User: The target is an archaeal ArnR1-like winged helix-turn-helix domain-containing protein.

Target sequence: MKYRNRTEIISNILNAANGGISKTKIMYKAFLSYAQIKEYLPILLENNLLALGTDGKYRTTEKGIRFLKMNEEIQELIESKSLQDDFT

Starting minibinder: SPEEEAADNDFLFELAANGLERLKEKARRGGDPSSVLEALRSLRGLLTNIARSSSGRAARRAAERLAREIEELEREVARRQ

This is the structural model for those sequences.
Amino acid sequence: MKYRNRTEIISNILNAANGGISKTKIMYKAFLSYAQIKEYLPILLENNLLALGTDGKYRTTEKGIRFLKMNEEIQELIESKSLQDDFT
Amino acid sequence: SPEEEAADNDFLFELAANGLERLKEKARRGGDPSSVLEALRSLRGLLTNIARSSSGRAARRAAERLAREIEELEREVARRQ
């Protein structure tokens, strides 16, 4: 399945917005449909993972950075070579 | 409301819960017990941080329940060594 789960979409948005970015560029960098950006942007703002600055740019918050770090750490824990699934 | 409080920490808890399910699957498939145990302990540490940063009572209880589940799995995996 080529569809991303909720966690992957959120991570892509937060990575795209780490340095401050416009809404349109988030869509392109995170490979979002218009429907997806309309769904996720308000959720991320309400949960303080993303913030909208007075300059009109979206920036990943400190909580958003912690989300990215935790996701990365969990992926490393799960994807270690000794834990890799033999099935394929 | 419990739903609003859960939403504050839903994303971080979801990361930990998904990680635990994947570790359970690897343990079932014969993943290296030492590596599985280390990963479980690390995940429990991350979950403790999530619970500590949570302002919602429901989210804290869910995190604590999951941490206890991880502890039990740690004991089970340790017995296989």

All structures and outcomes here are computed, not measured.

Is asparagine in place of the binder's Leu15 likely to harm binding?

Reply: Yes, it is predicted to be harmful. Leu15, on the binder's second helix, nestles against the target's Thr7, Phe67, Met70 and Asn71. With asparagine, no reliable bound structure emerges, suggesting that this largely nonpolar patch needs a hydrophobic partner.

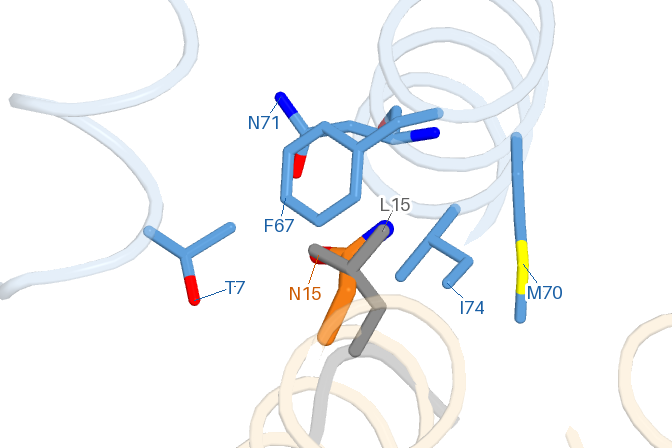
Asparagine (orange) in place of Leu15 (gray), with target residues including Thr7, Phe67, Met70 and Asn71 in blue. These views use one predicted model apiece and draw its polar contacts as dashes; the text counts only contacts that most of the models share.

User: Does the mutant with tryptophan in place of Leu15 bind worse than the working design?

Reply: Yes, it is predicted to be worse, and again its placement is uncertain. Tryptophan is hydrophobic but much larger than leucine, so size probably matters here too. Leu15 stays.

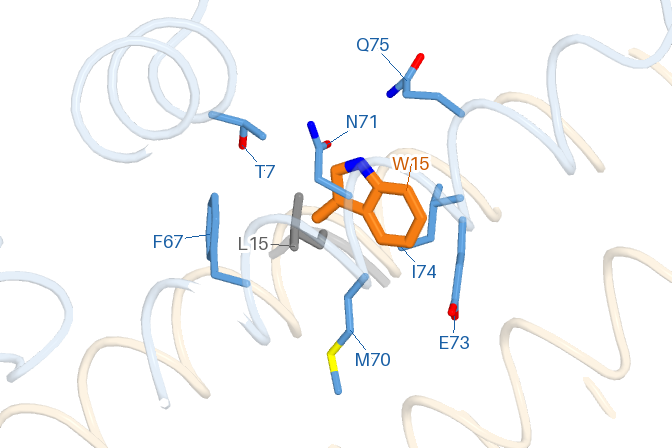
Tryptophan in place of Leu15, overlaid on the earlier pose beside target Thr7, Phe67, Met70 and Asn71.

User: Say whether proline in place of Asp10 raises binding.

Reply: It does, by a large predicted margin, and Pro10 joins the working design. Neither residue holds a steady target contact here, but the binder's Glu14 gains packing against target Thr7. Proline may suit the beginning of the second helix by restricting the backbone.

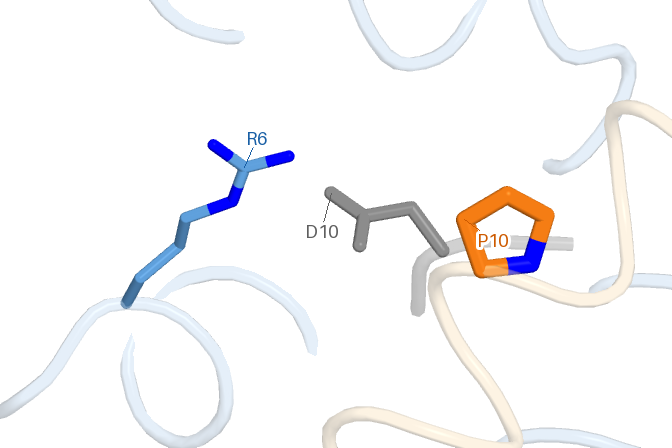
Proline in place of Asp10, with target Arg6.

User: Arginine in place of Ile50: good idea or bad idea for binding?

Reply: Bad idea; predicted binding drops, so Ile50 stays. This third-helix position trades packing against target Met70 for a salt bridge with target Glu73. Other contacts disappear, including binder Arg22's hydrogen bond to target Gln75, and the new charge pair apparently cannot compensate.

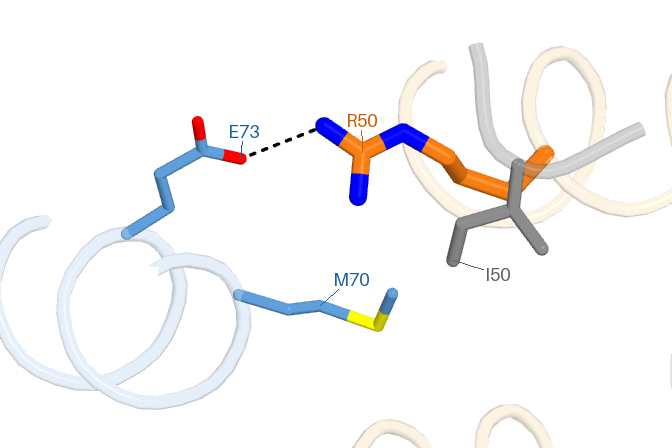
Arginine in place of Ile50, with target Met70 and Glu73.

User: What does tyrosine in place of Glu14 do to binding?

Reply: It greatly weakens predicted binding. Glu14, on the second helix, forms a salt bridge with target Arg6 and rests against target Thr7. Tyrosine only grazes Thr7, and losing the charge pair is the likely cost.

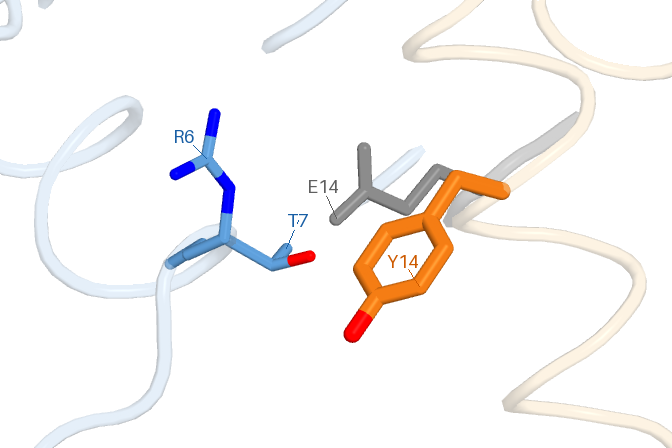
Tyrosine in place of Glu14, with target Arg6 and Thr7.

User: Is the mutant with serine in place of Phe11 worth synthesizing for tighter binding?

Reply: No, it is expected to bind far worse. From the second helix, Phe11 lies among the target's Arg6, Ile10, Ile43, Asn47, Leu49 and Phe67. Small, polar serine presumably cannot fill that space, and the mutant has no dependable docking position.

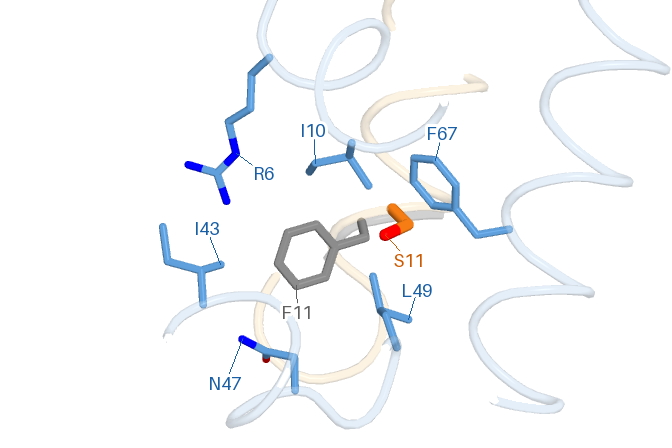
Serine in place of Phe11, overlaid on the earlier pose among target Ile10, Ile43, Leu49 and Phe67.

User: Is phenylalanine in place of Ala39 likely to be harmful?

Reply: Yes, the predicted harm is large. Ala39, on the third helix, sits against target Leu77, whereas phenylalanine leaves the complex poorly defined. The ring probably crowds a spot where the helices approach closely.

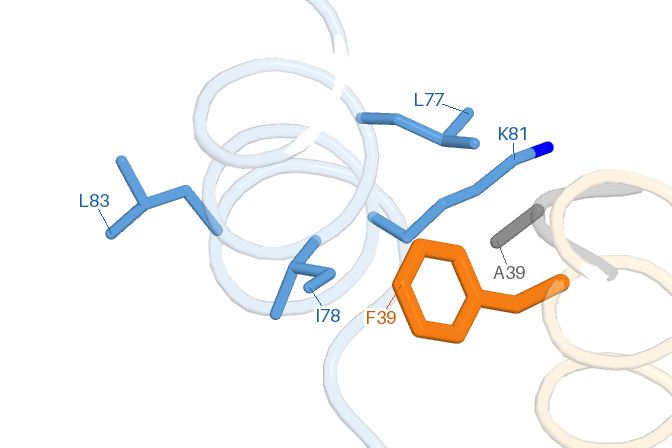
Phenylalanine in place of Ala39, with target Leu77, Ile78, Lys81 and Leu83.

User: Is the mutant with aspartate in place of Leu43 a worse binder than the working design?

Reply: Yes, far worse in the predictions. Leu43, also on the third helix, meets target Ile74, and aspartate yields no convincing bound arrangement. Burying a charge against isoleucine is probably costly. The working design still carries only the proline replacement.

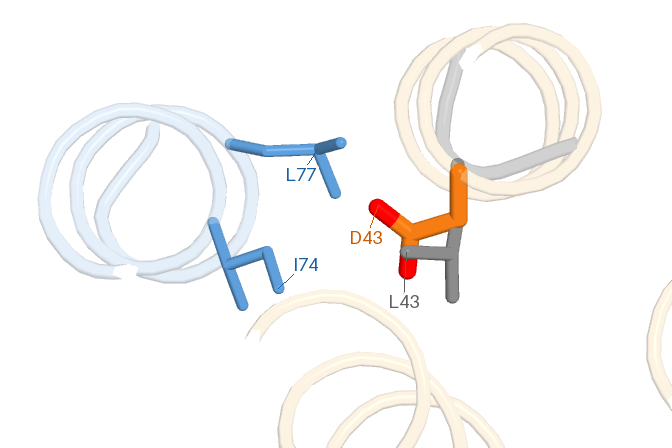
Aspartate in place of Leu43, overlaid on the earlier pose beside target Ile74 and Leu77.

User: Say whether isoleucine in place of Ala16 raises binding.

Reply: It is predicted to, and Ile16 is kept. Both residues merely brush target Ile74 from the second helix, while binder Ser53 gains a hydrogen bond to target Arg66. The larger side chain may adjust how the helices sit, but its own contacts do not explain the gain.

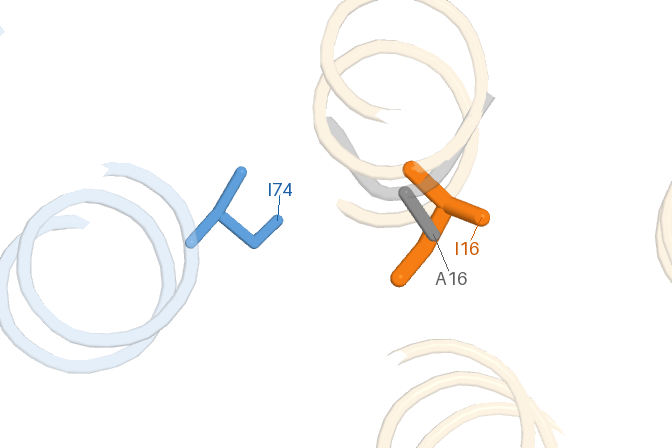
Isoleucine in place of Ala16, with target Ile74.

User: Tryptophan in place of Ser35: good idea or bad?

Reply: Neither, really. Modelled binding holds steady, and Ser35 stays. This third-helix position exchanges contact with target Ser82 for contact with target Ile78, apparently an even trade.

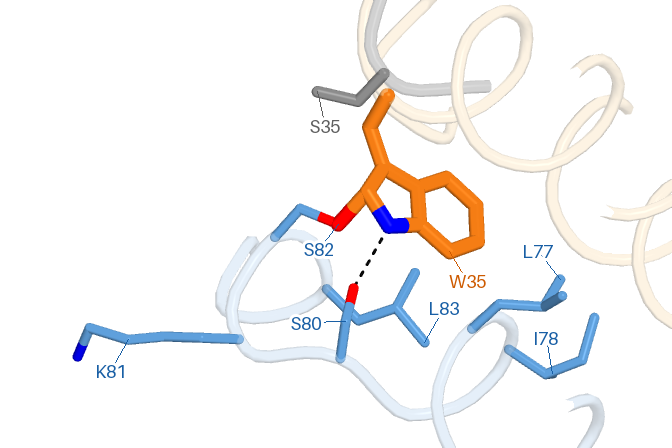
Tryptophan in place of Ser35, with target Ile78, Ser82 and Leu83.

User: What does arginine in place of Ser53 do to binding?

Reply: Nothing notable is predicted, so Ser53 remains on the third helix. Its hydrogen bond to target Arg66 gives way to two nearby positive charges, and binder Lys26 loses contact with target Leu83. Both changes look unfavorable, so the contacts leave this outcome unexplained.

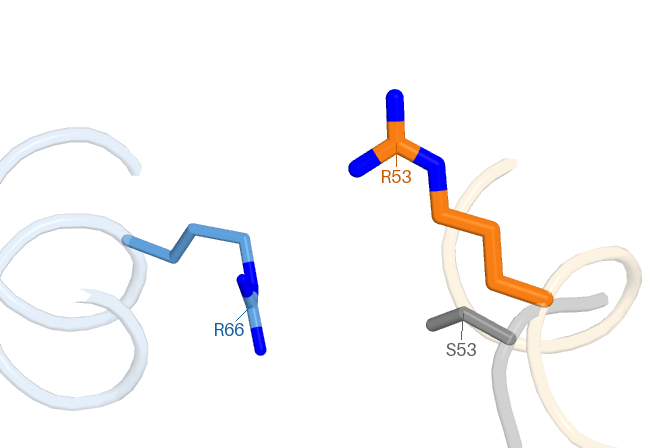
Arginine in place of Ser53, with target Arg66.

User: With Ile16 now present, is the mutant with tyrosine in place of Glu14 worth synthesizing?

Reply: No, it is predicted to bind worse, and Glu14 stays. Tyrosine gives up the salt bridge to target Arg6 and the packing against target Thr7, with no lasting contact in return. Binder Asn18 also loses its hydrogen bond to that threonine.

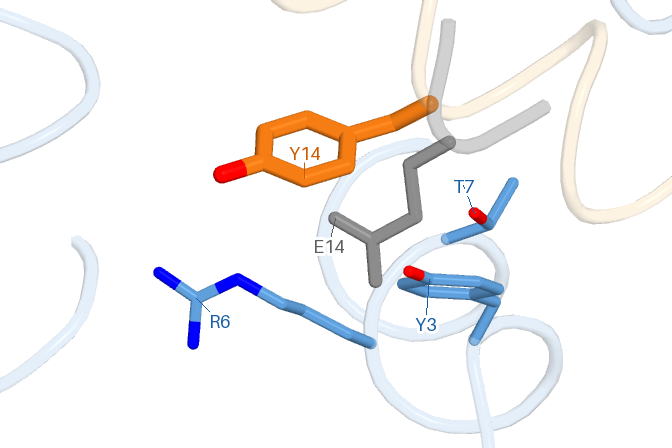
Tyrosine in place of Glu14, with target Tyr3, Arg6 and Thr7.

User: Is glutamate in place of Leu12 likely to harm binding?

Reply: No, it is predicted to help, and Glu12 enters the working design. Leucine at this second-helix position touches the target's Arg66, Phe67 and Met70. Glutamate lets go of Phe67 but keeps the others and adds a salt bridge to Arg66. Its carbon stem seems to supply packing while its tip complements the nearby charge.

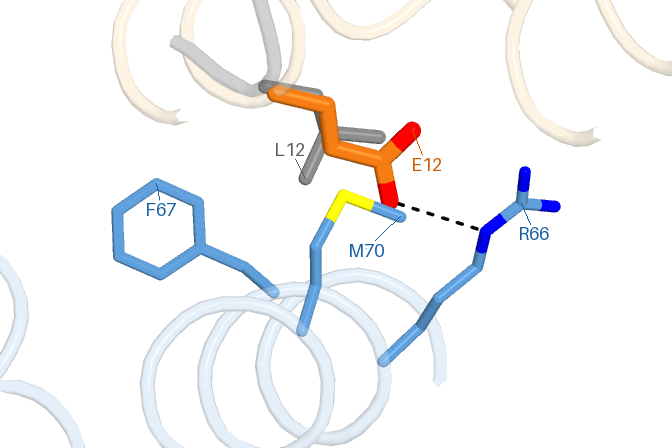
Glutamate in place of Leu12, with target Arg66, Phe67 and Met70.

User: Is the mutant with glycine in place of Asn9 worse than the working design?

Reply: Yes, its computed binding is weaker, so Asn9 stays. This loop position loses contact with target Lys63. Binder Asp8's backbone hydrogen bond to that lysine also goes, as does binder Glu12's salt bridge. Glycine may loosen the loop, outweighing new contacts with target Ser82 and Leu77.

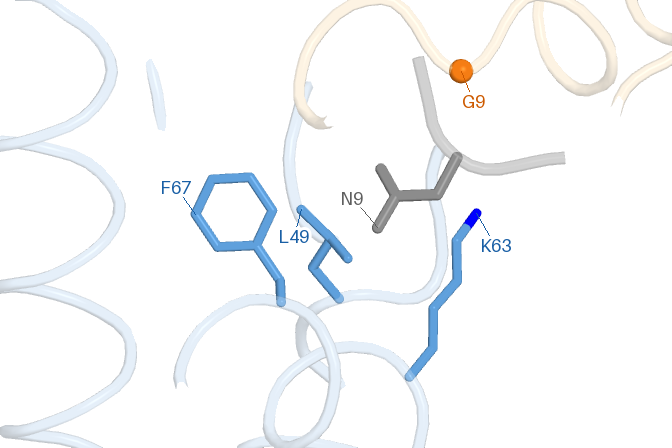
Glycine in place of Asn9, with target Leu49, Lys63 and Phe67.

User: Say whether alanine in place of Gly31 raises binding.

Reply: It does in the predictions, and Ala31 is carried forward. Glycine in this loop has no steady target contact, and alanine only skims target Leu83. Elsewhere, binder Asn9 now hydrogen-bonds to target Lys63, and binder Glu12 and Ile16 gain packing against target Phe67 and Met70, respectively. The binder's Asp8 hydrogen bond and Glu12 salt bridge are lost, so that bridge seems dispensable. Alanine may help by stiffening the loop.

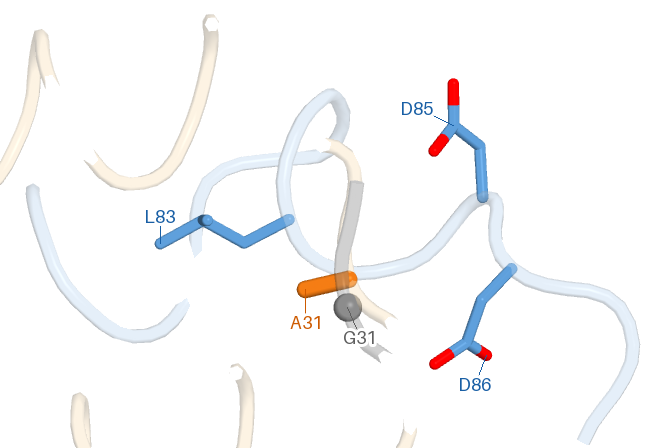
Alanine in place of Gly31, with target Leu83, Asp85 and Asp86.

User: Aspartate in place of Glu12: good idea or bad?

Reply: Bad idea; predicted binding drops sharply. Glu12 lies against target Phe67 and Met70, but with aspartate the binder shifts, leaving this residue faintly touching target Asn5, Arg6 and Thr7. Despite some new contacts, binder Phe11 loses target Arg6 and Ile10. The charge is unchanged, so the shorter side chain is probably responsible.

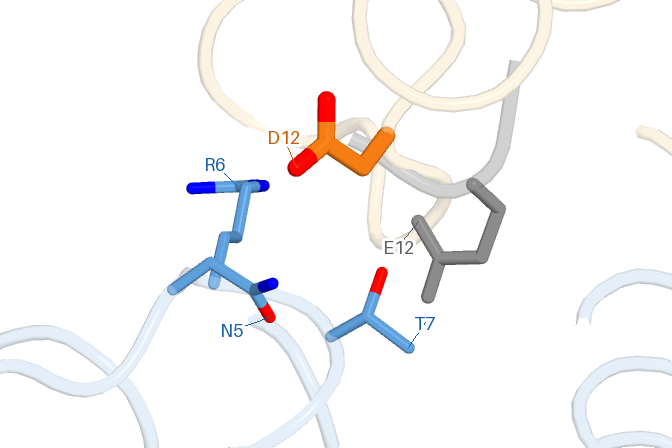
Aspartate in place of Glu12, with the old binder overlaid on the new pose beside target Asn5, Arg6 and Thr7.

User: What does threonine in place of Ala31 do to binding?

Reply: It weakens predicted binding, so Ala31 stays. The light touch on target Leu83 disappears, along with the binder's Asn9, Glu12 and Ile16 contacts that came with alanine. New contacts, including hydrogen bonds from binder Lys26 to the target backbone, do not appear to compensate. Threonine's branching may fit this loop poorly.

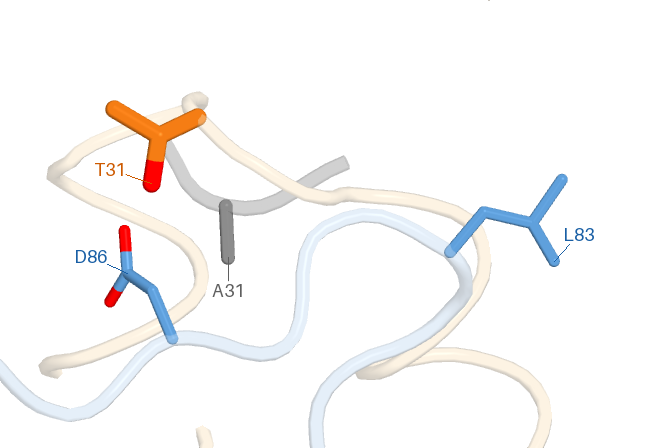
Threonine in place of Ala31, with target Leu83 and Asp86.

User: Which design ranks best overall, and what does this target want from a binder?

Reply: The best carries proline in place of Asp10, glutamate in place of Leu12, isoleucine in place of Ala16 and alanine in place of Gly31. It is predicted to bind far better than the start, with a confidently modelled interface.

Its sequence: SPEEEAADNPFEFELIANGLERLKEKARRGADPSSVLEALRSLRGLLTNIARSSSGRAARRAAERLAREIEELEREVARRQ

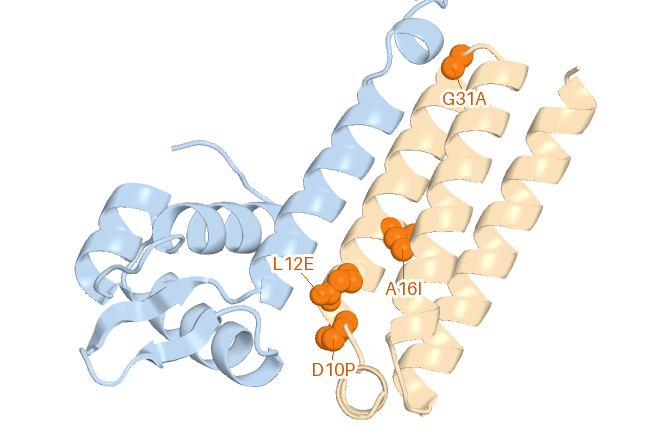
The whole final complex, with the target pale blue, the binder pale orange and side chains that differ from the start as orange spheres.

The predictions favor a closely fitted hydrophobic center. The binder's aromatic Phe11 meets target Ile10, Ile43 and Phe67, its medium-sized Leu15 meets target Phe67 and Met70, and its aliphatic Ile16, Leu43 and Ile50 cover target Met70 and Ile74.

Around that center, they favor the binder's acidic Glu14 opposite target Arg6, its Asn9 hydrogen-bonding to target Lys63, and its Glu12, long enough to reach target Phe67 and Met70. The binder's Pro10 and Ala31 probably contribute through backbone shape.

They disfavor polar or charged replacements at binder positions 11, 15, 43 and 50, and bulky rings at 14, 15 and 39. Glycine at 9, aspartate at 10 or 12, and glycine or threonine at 31 are also predicted to be poorer choices.